The starting design was a helical minibinder of 72 residues, set against a DUF2642 domain-containing protein from Bacillales.

Target: MNYYQVPYHQQAGTQAVTVYPTDPCVVETLQSIIGQCVVIETTRGRIEGIVQGCKPDHVILMNRNKTFFVRICEIVWIMPD

Starting binder: SKRDERYEKMADAFEEADANGKSDAVMSEAVELVAEMTGKSKSTVARYFRRSRKLFLLFFRLQKARLEAKRQ

Predicted complex (target, then binder):
């Protein structure tokens, strides 16, 4: 299930900068914590789940038997839970 | 701003310390900055992040990337 479906949900007029992962180190680190429960603050809200995997542009979370896809460029921070 | 500089300096300092096996030396300041950004207590951050230097690296790499994108 793609969490990033509605890019126009809200606009922080002063913040309209593109935030994106720049290199494989971010992807590699997310892959190294597969199985760990995390909380992710995104530009559209907070989501939590167990890290299932990471592709170059998104991380995959599992929560209550549902799969969530979070674009890395939408991530503000990640914290273990 | 001064806050943005702190995050960028911490990103660089943490990466260097981690590469040298000395991340403990910068841990107190790193915990403070993560607590400030996430709104969590320092003790909560220290407890969860102390077990994984990779999460500190990820956290600060994300902040550095966000700040660089803002500058264009």
């Amino acid at each position: 299930m793609n969490y990033y479906q509605v890019p126009y949900h809200q606009q922080a007029g002063t913040q309209a900068v593109t935030v994106y992962p720049t290199d494989p180190c971010v992807v590699e680190t997310l892959q190294s914590i597969i199985g760990q429960c995390v909380v992710i603050e995104t530009t559209r809200g907070r989501i939590e789940g167990i890290v299932q995997g990471c592709k170059p542009d998104h991380v995959i979370l599992m929560n209550r038997n549902k799969t969530f896809f979070v674009r890395i460029c939408e991530i503000v921070w990640i914290m273990p839970d | 701003s001064k806050r943005d500089e702190r995050y960028e300096k911490m990103a660089d300092a943490f990466e260097e310390a981690d590469a040298n096996g000395k991340s403990d030396a910068v841990m107190s300041e790193a915990v403070e900055l993560v607590a400030e950004m996430t709104g969590k207590s320092k003790s909560t951050v220290a407890r969860y992040f102390r077990r994984s230097r990779k999460l500190f690296l990820l956290f600060f790499r994300l902040q550095k990337a966000r700040l660089e994108a803002k500058r264009q």

The binder's second and third helices rested on the target's last strand, around W77, M79 and P80. Its fourth helix lay across that strand and the target helix bearing C25, V26, T29 and L30. All structures and binding outcomes here were predicted by computer, not measured.

## Mutant 1: positions 54 and 58

Together, K54→V and L58→Q were predicted to destabilize the complex severely, and no reliable pose emerged. K54 had only grazed the target, whereas L58 had nestled among target V26, T29, L30 and I78. A polar amide may have suited that largely greasy patch poorly, though neither swap was tested alone.

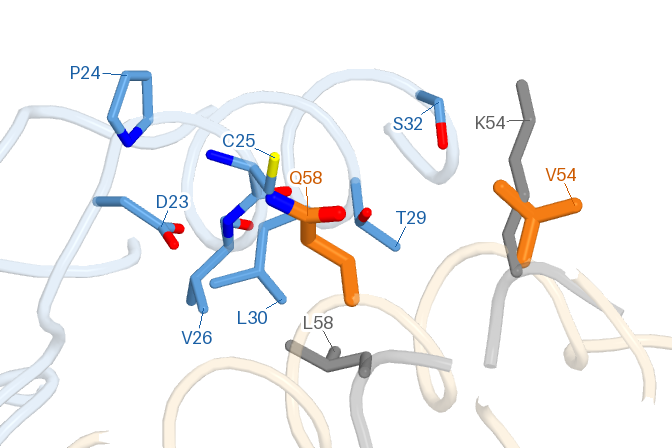
L58→Q and K54→V, laid onto the earlier pose near target V26, T29, L30 and S32, with old side chains gray, new ones orange and target residues blue. These views use one predicted model apiece and draw its polar contacts as dashes; the text counts only contacts that most of the models share.

## Mutant 2: positions 37 and 48

M37→N with Y48→F was predicted to destabilize the complex, leaving its arrangement uncertain. M37 had touched target W77, and Y48 had lain against target M79 and P80. Phenylalanine kept the ring, so trading methionine for a short polar group was a plausible, unproven cause.

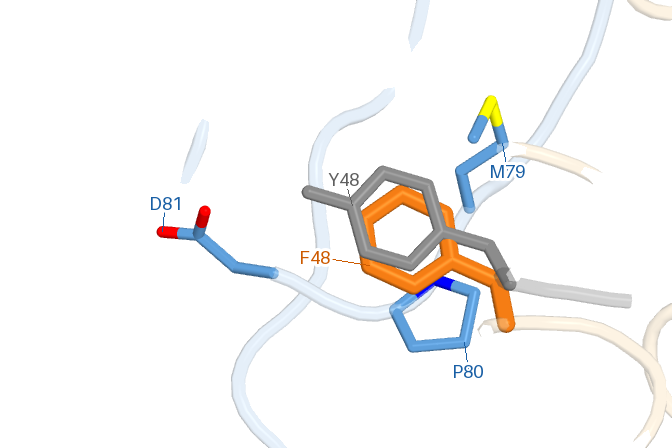
Y48→F beside target M79, P80 and D81.

## Mutant 3: positions 63 and 70

The pair Q63→F and K70→F gave a less stable predicted complex with no trustworthy pose. Q63 had hydrogen-bonded to the backbone of target V76, while K70 had no lasting contact. Two bulky, nonpolar rings may have been hard to accommodate.

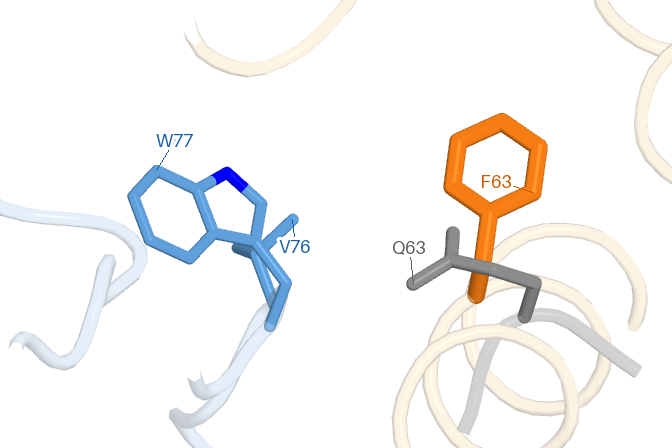
Q63→F beside target V76 and W77.

## Mutant 4: position 38

On its own, T38→F was predicted to destabilize the complex, and its placement became doubtful. The small threonine on helix 2 had fitted against target W77, where a phenyl ring probably needed too much room.

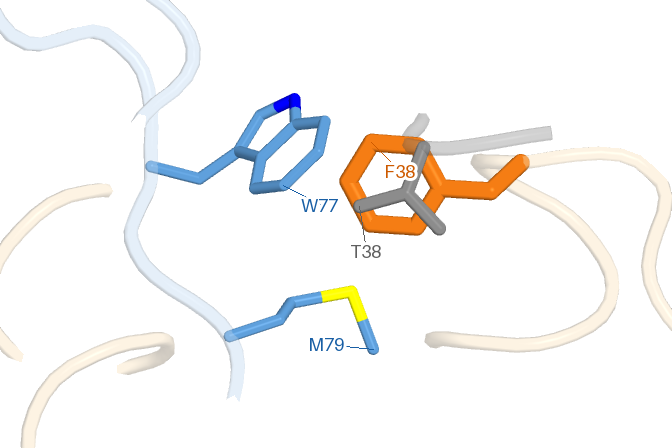
T38→F beside target W77 and M79.

## Mutant 5: positions 38 and 69

Destabilization was also predicted for T38→Y with A69→H, again without a dependable pose. A69 had merely brushed target V19. The result fitted the idea that a large ring crowded target W77, although the histidine could have contributed.

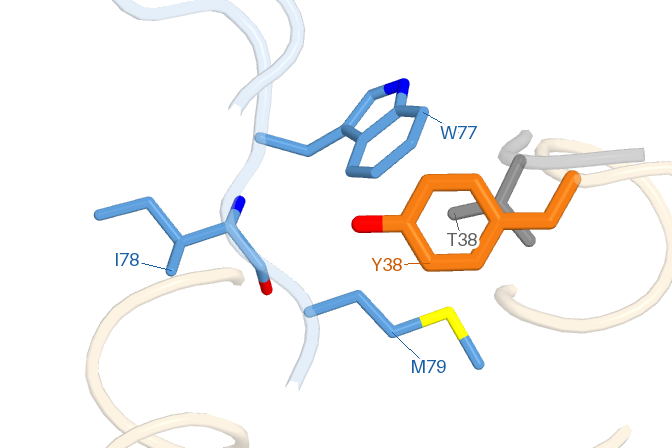
T38→Y, laid onto the earlier pose near target W77, I78 and M79.

## Mutant 6: positions 49 and 69

F49→Y and A69→R were predicted to stabilize the complex, and this mutant became the working design. Tyrosine kept phenylalanine's contacts with target M79 and P80 and added a hydrogen bond to the backbone of I78. The long arginine reached target C73, touching it and bonding to its backbone. Either new bond could have helped, outweighing binder L58's lost contact with target I78.

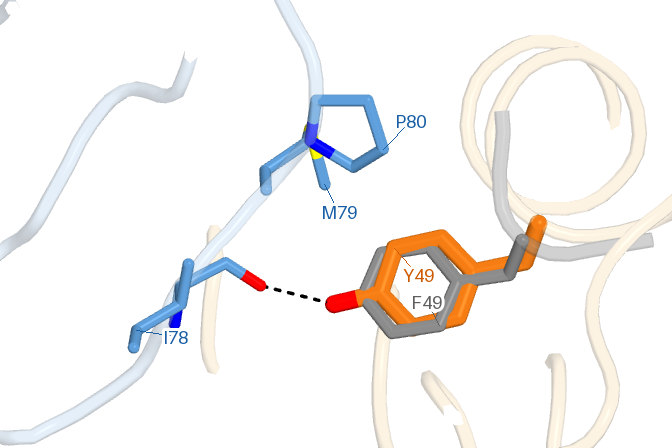
F49→Y beside target I78, M79 and P80.

## Mutant 7: positions 49 and 69

Y49→L with R69→A was predicted to destabilize the complex. Neither new residue held a steady contact, both backbone bonds vanished, and the binder shifted. Binder V34 met target M79 as T38 and K40 left it. Leucine apparently could not stand in for the ring, though the arginine was lost too.

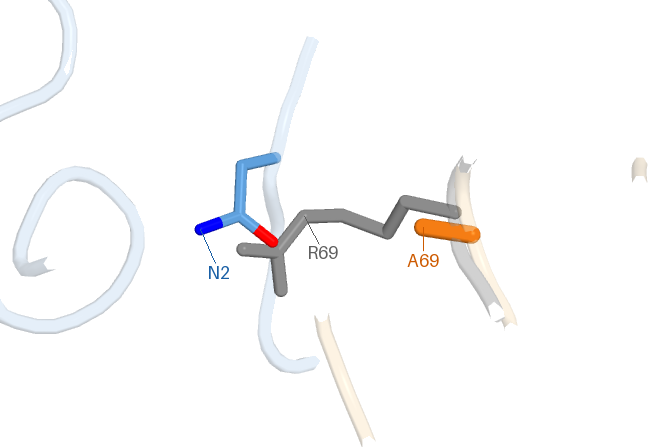
R69→A, with the old binder laid onto the new pose and target N2 drawn.

## Mutant 8: positions 38 and 49

A large predicted destabilization followed T38→P and Y49→H, with no convincing pose. T38 had contacted target W77 and M79, and Y49 had bonded to target I78. Proline may have distorted helix 2, and the shorter histidine may have fallen short of that bond.

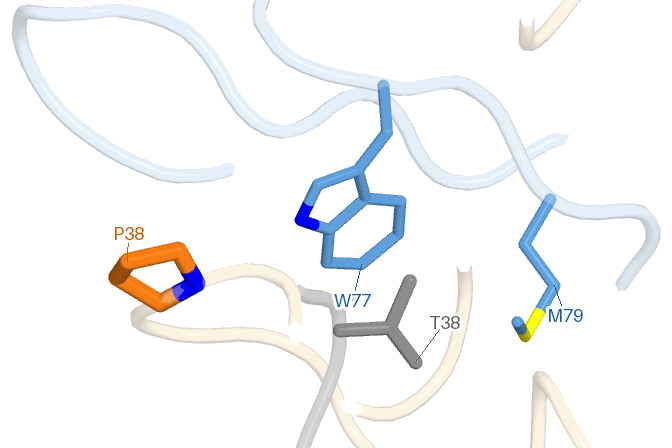
T38→P, laid onto the earlier pose near target W77 and M79.

## Mutant 9: positions 58 and 63

L58→A and Q63→V left predicted stability about unchanged, and were not kept. Alanine barely reached target T29, L30 and I78, and valine gave up the bond to target V76. Binder S52 and L55 gained contacts with target Q36, perhaps compensating. Neither original side chain appeared indispensable.

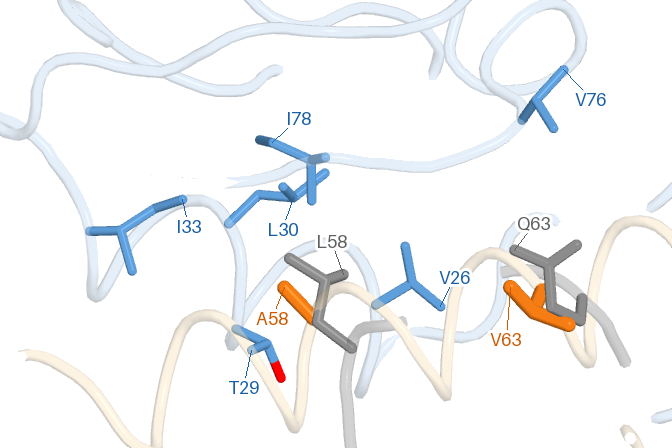
L58→A and Q63→V near target T29, L30, V76 and I78.

## Mutant 10: positions 59 and 66

Combining F59→I with R66→H was predicted to destabilize the complex greatly, and no pose could be trusted. F59 had leaned on target W77, and R66 on target V76. Losing either the flat ring or arginine's reach could have loosened helix 4 from the strand.

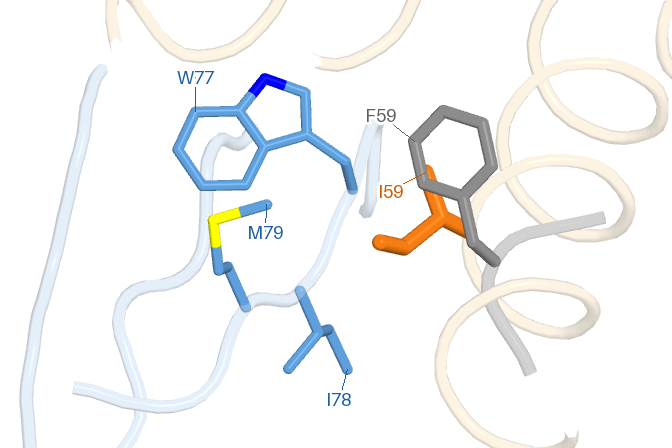
F59→I beside target W77, I78 and M79.

## Mutant 11: position 48

Y48→K was predicted to stabilize the complex strongly and joined the working design. Tyrosine had covered target M79 and P80. Lysine still lay along M79 but also formed a salt bridge with target D81. Its hydrocarbon stem and positive tip probably suited this meeting of nonpolar and acidic surface.

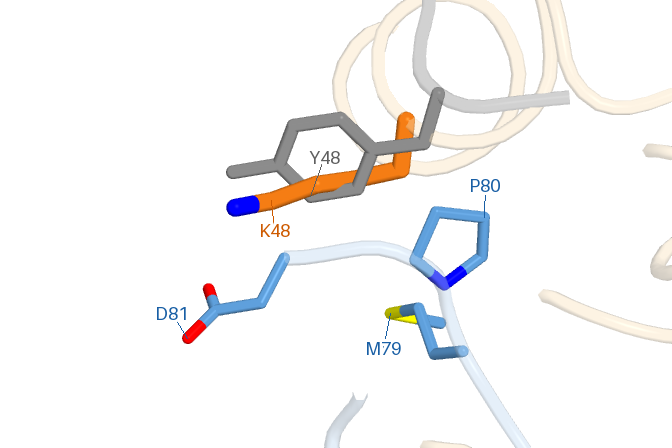
Y48→K beside target M79, P80 and D81.

## Mutant 12: positions 59 and 69

With F59→Y and R69→T, predicted stability fell sharply and the pose became unreliable. Threonine was probably too short to keep arginine's hold on target C73, while tyrosine added a hydroxyl to the ring that had touched target W77. Their effects could not be separated.

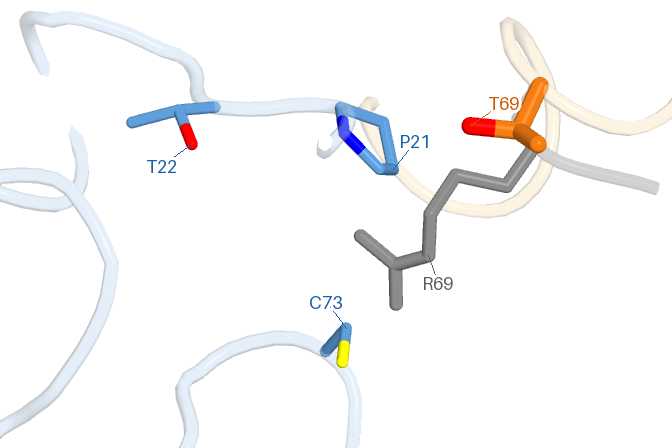
R69→T near target P21, T22 and C73.

## Mutant 13: position 55

L55→A made little difference to predicted stability, so the working design stood. Leucine had touched target I33 and P80, and alanine kept only P80. Binder R61 and R66 gained hydrogen bonds to target T29 and I75 respectively, while R69 lost its own. These adjustments may have balanced out.

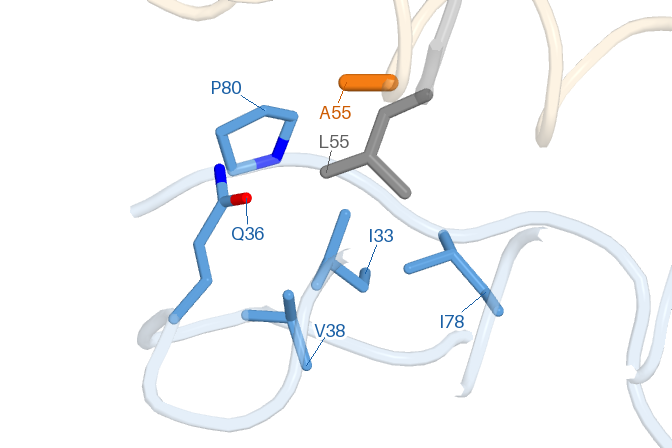
L55→A near target I33, Q36, V38 and P80.

## Mutant 14: positions 49 and 58

Y49→L plus L58→P was predicted to destabilize the complex heavily, yielding no credible pose. Leucine could not supply tyrosine's bond to target I78. Proline, which lacks a backbone amide hydrogen, may have kinked helix 4 where it faced target V26, T29 and L30.

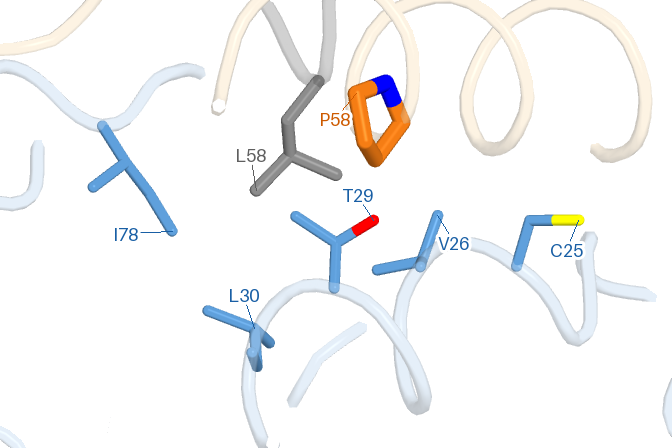
L58→P, laid onto the earlier pose near target V26, T29 and L30.

## Mutant 15: position 58

Alone, L58→A was predicted to be roughly neutral and was not adopted. Leucine's packing on the target helix gave way to faint contacts with target T29 and I78. Binder L57 and R61 engaged target T29, perhaps making up the loss. K48's salt bridge also disappeared, a caution against resting too much on one modelled contact.

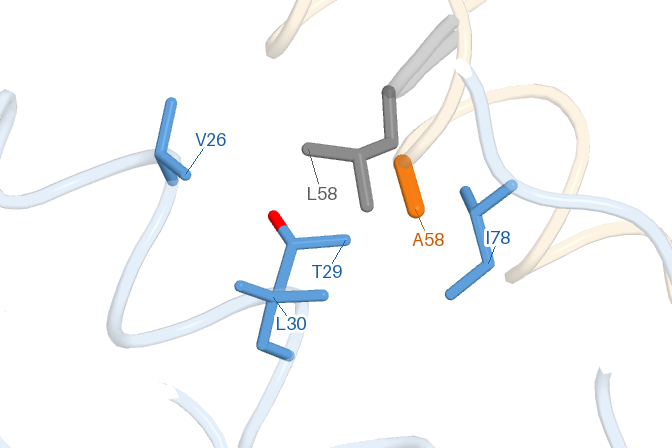
L58→A near target V26, T29, L30 and I78.

## Mutant 16: positions 9 and 55

K9→E and L55→M were predicted to stabilize the complex, and both entered the working design. Position 9, on helix 1, had no steady contact before or after, and methionine touched target I33 and P80 as leucine had. Binder K54, L58 and R61 gained contacts, while others lapsed, including R69's hydrogen bond. Flexible methionine may have eased the fit, but the contacts did not clearly explain the gain.

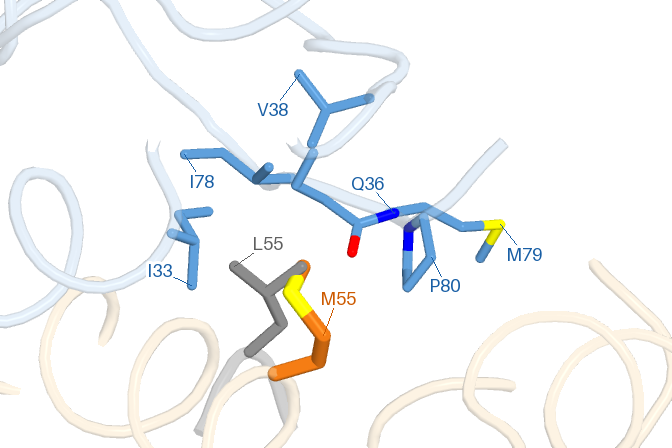
L55→M near target I33, Q36, V38 and P80.

## Mutant 17: positions 55 and 69

M55→Y with R69→I was predicted to destabilize the complex markedly. Tyrosine retained the contacts with target I33 and P80, but isoleucine scarcely reached target C73, and binder L62 lost touch with target W77. The ring's bulk or the arginine's absence could have been responsible.

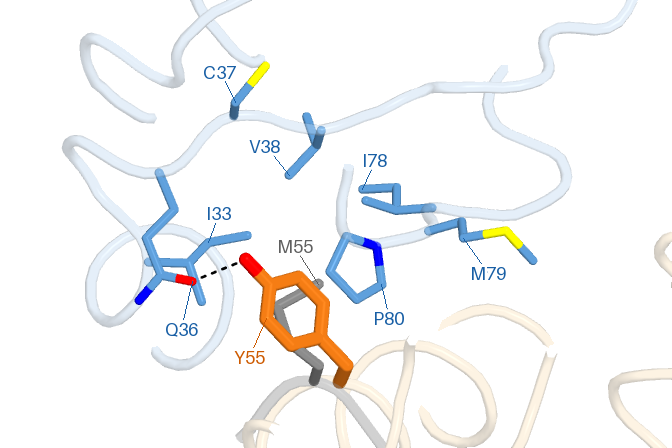
M55→Y near target I33, Q36, V38 and P80.

## What the predictions favored

The best design was mutant 16, carrying K9→E, Y48→K, F49→Y, L55→M and A69→R. Its complex was confidently modelled and predicted to be far more stable than the starting one.

Final binder: SKRDERYEEMADAFEEADANGKSDAVMSEAVELVAEMTGKSKSTVARKYRRSRKMFLLFFRLQKARLERKRQ

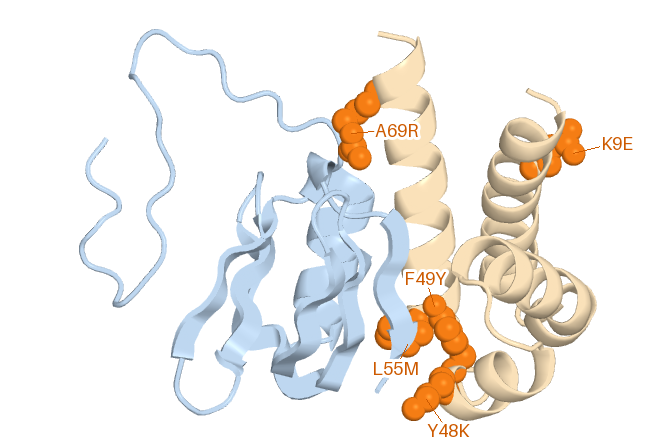
The whole final complex, with the target pale blue, the binder pale orange and side chains that differ from the start as orange spheres.

The predictions favored a binder that covered the target's V76 to P80 strand and paired with its exposed polar groups. The clearest preference was lysine at binder position 48, beside target M79 and D81. Tyrosine at 49 combined packing with a backbone bond to target I78, and arginine at 69 reached target C73, though their benefits were only seen jointly.

Around target W77, the predictions favored keeping the small T38 and the nonpolar M37 and F59, the latter two changed only in paired swaps. Binder L62 and R66 also lined this edge. Positions 55 and 58, facing the target helix, suited aliphatic side chains and tolerated alanine, with methionine at 55 in the best design.

The main thing to avoid was an aromatic ring at binder position 38. On evidence from paired swaps only, the predictions also disfavored proline in the contacting helices, glutamine at 58, tyrosine at 55, and shorter replacements for Y49 or R69.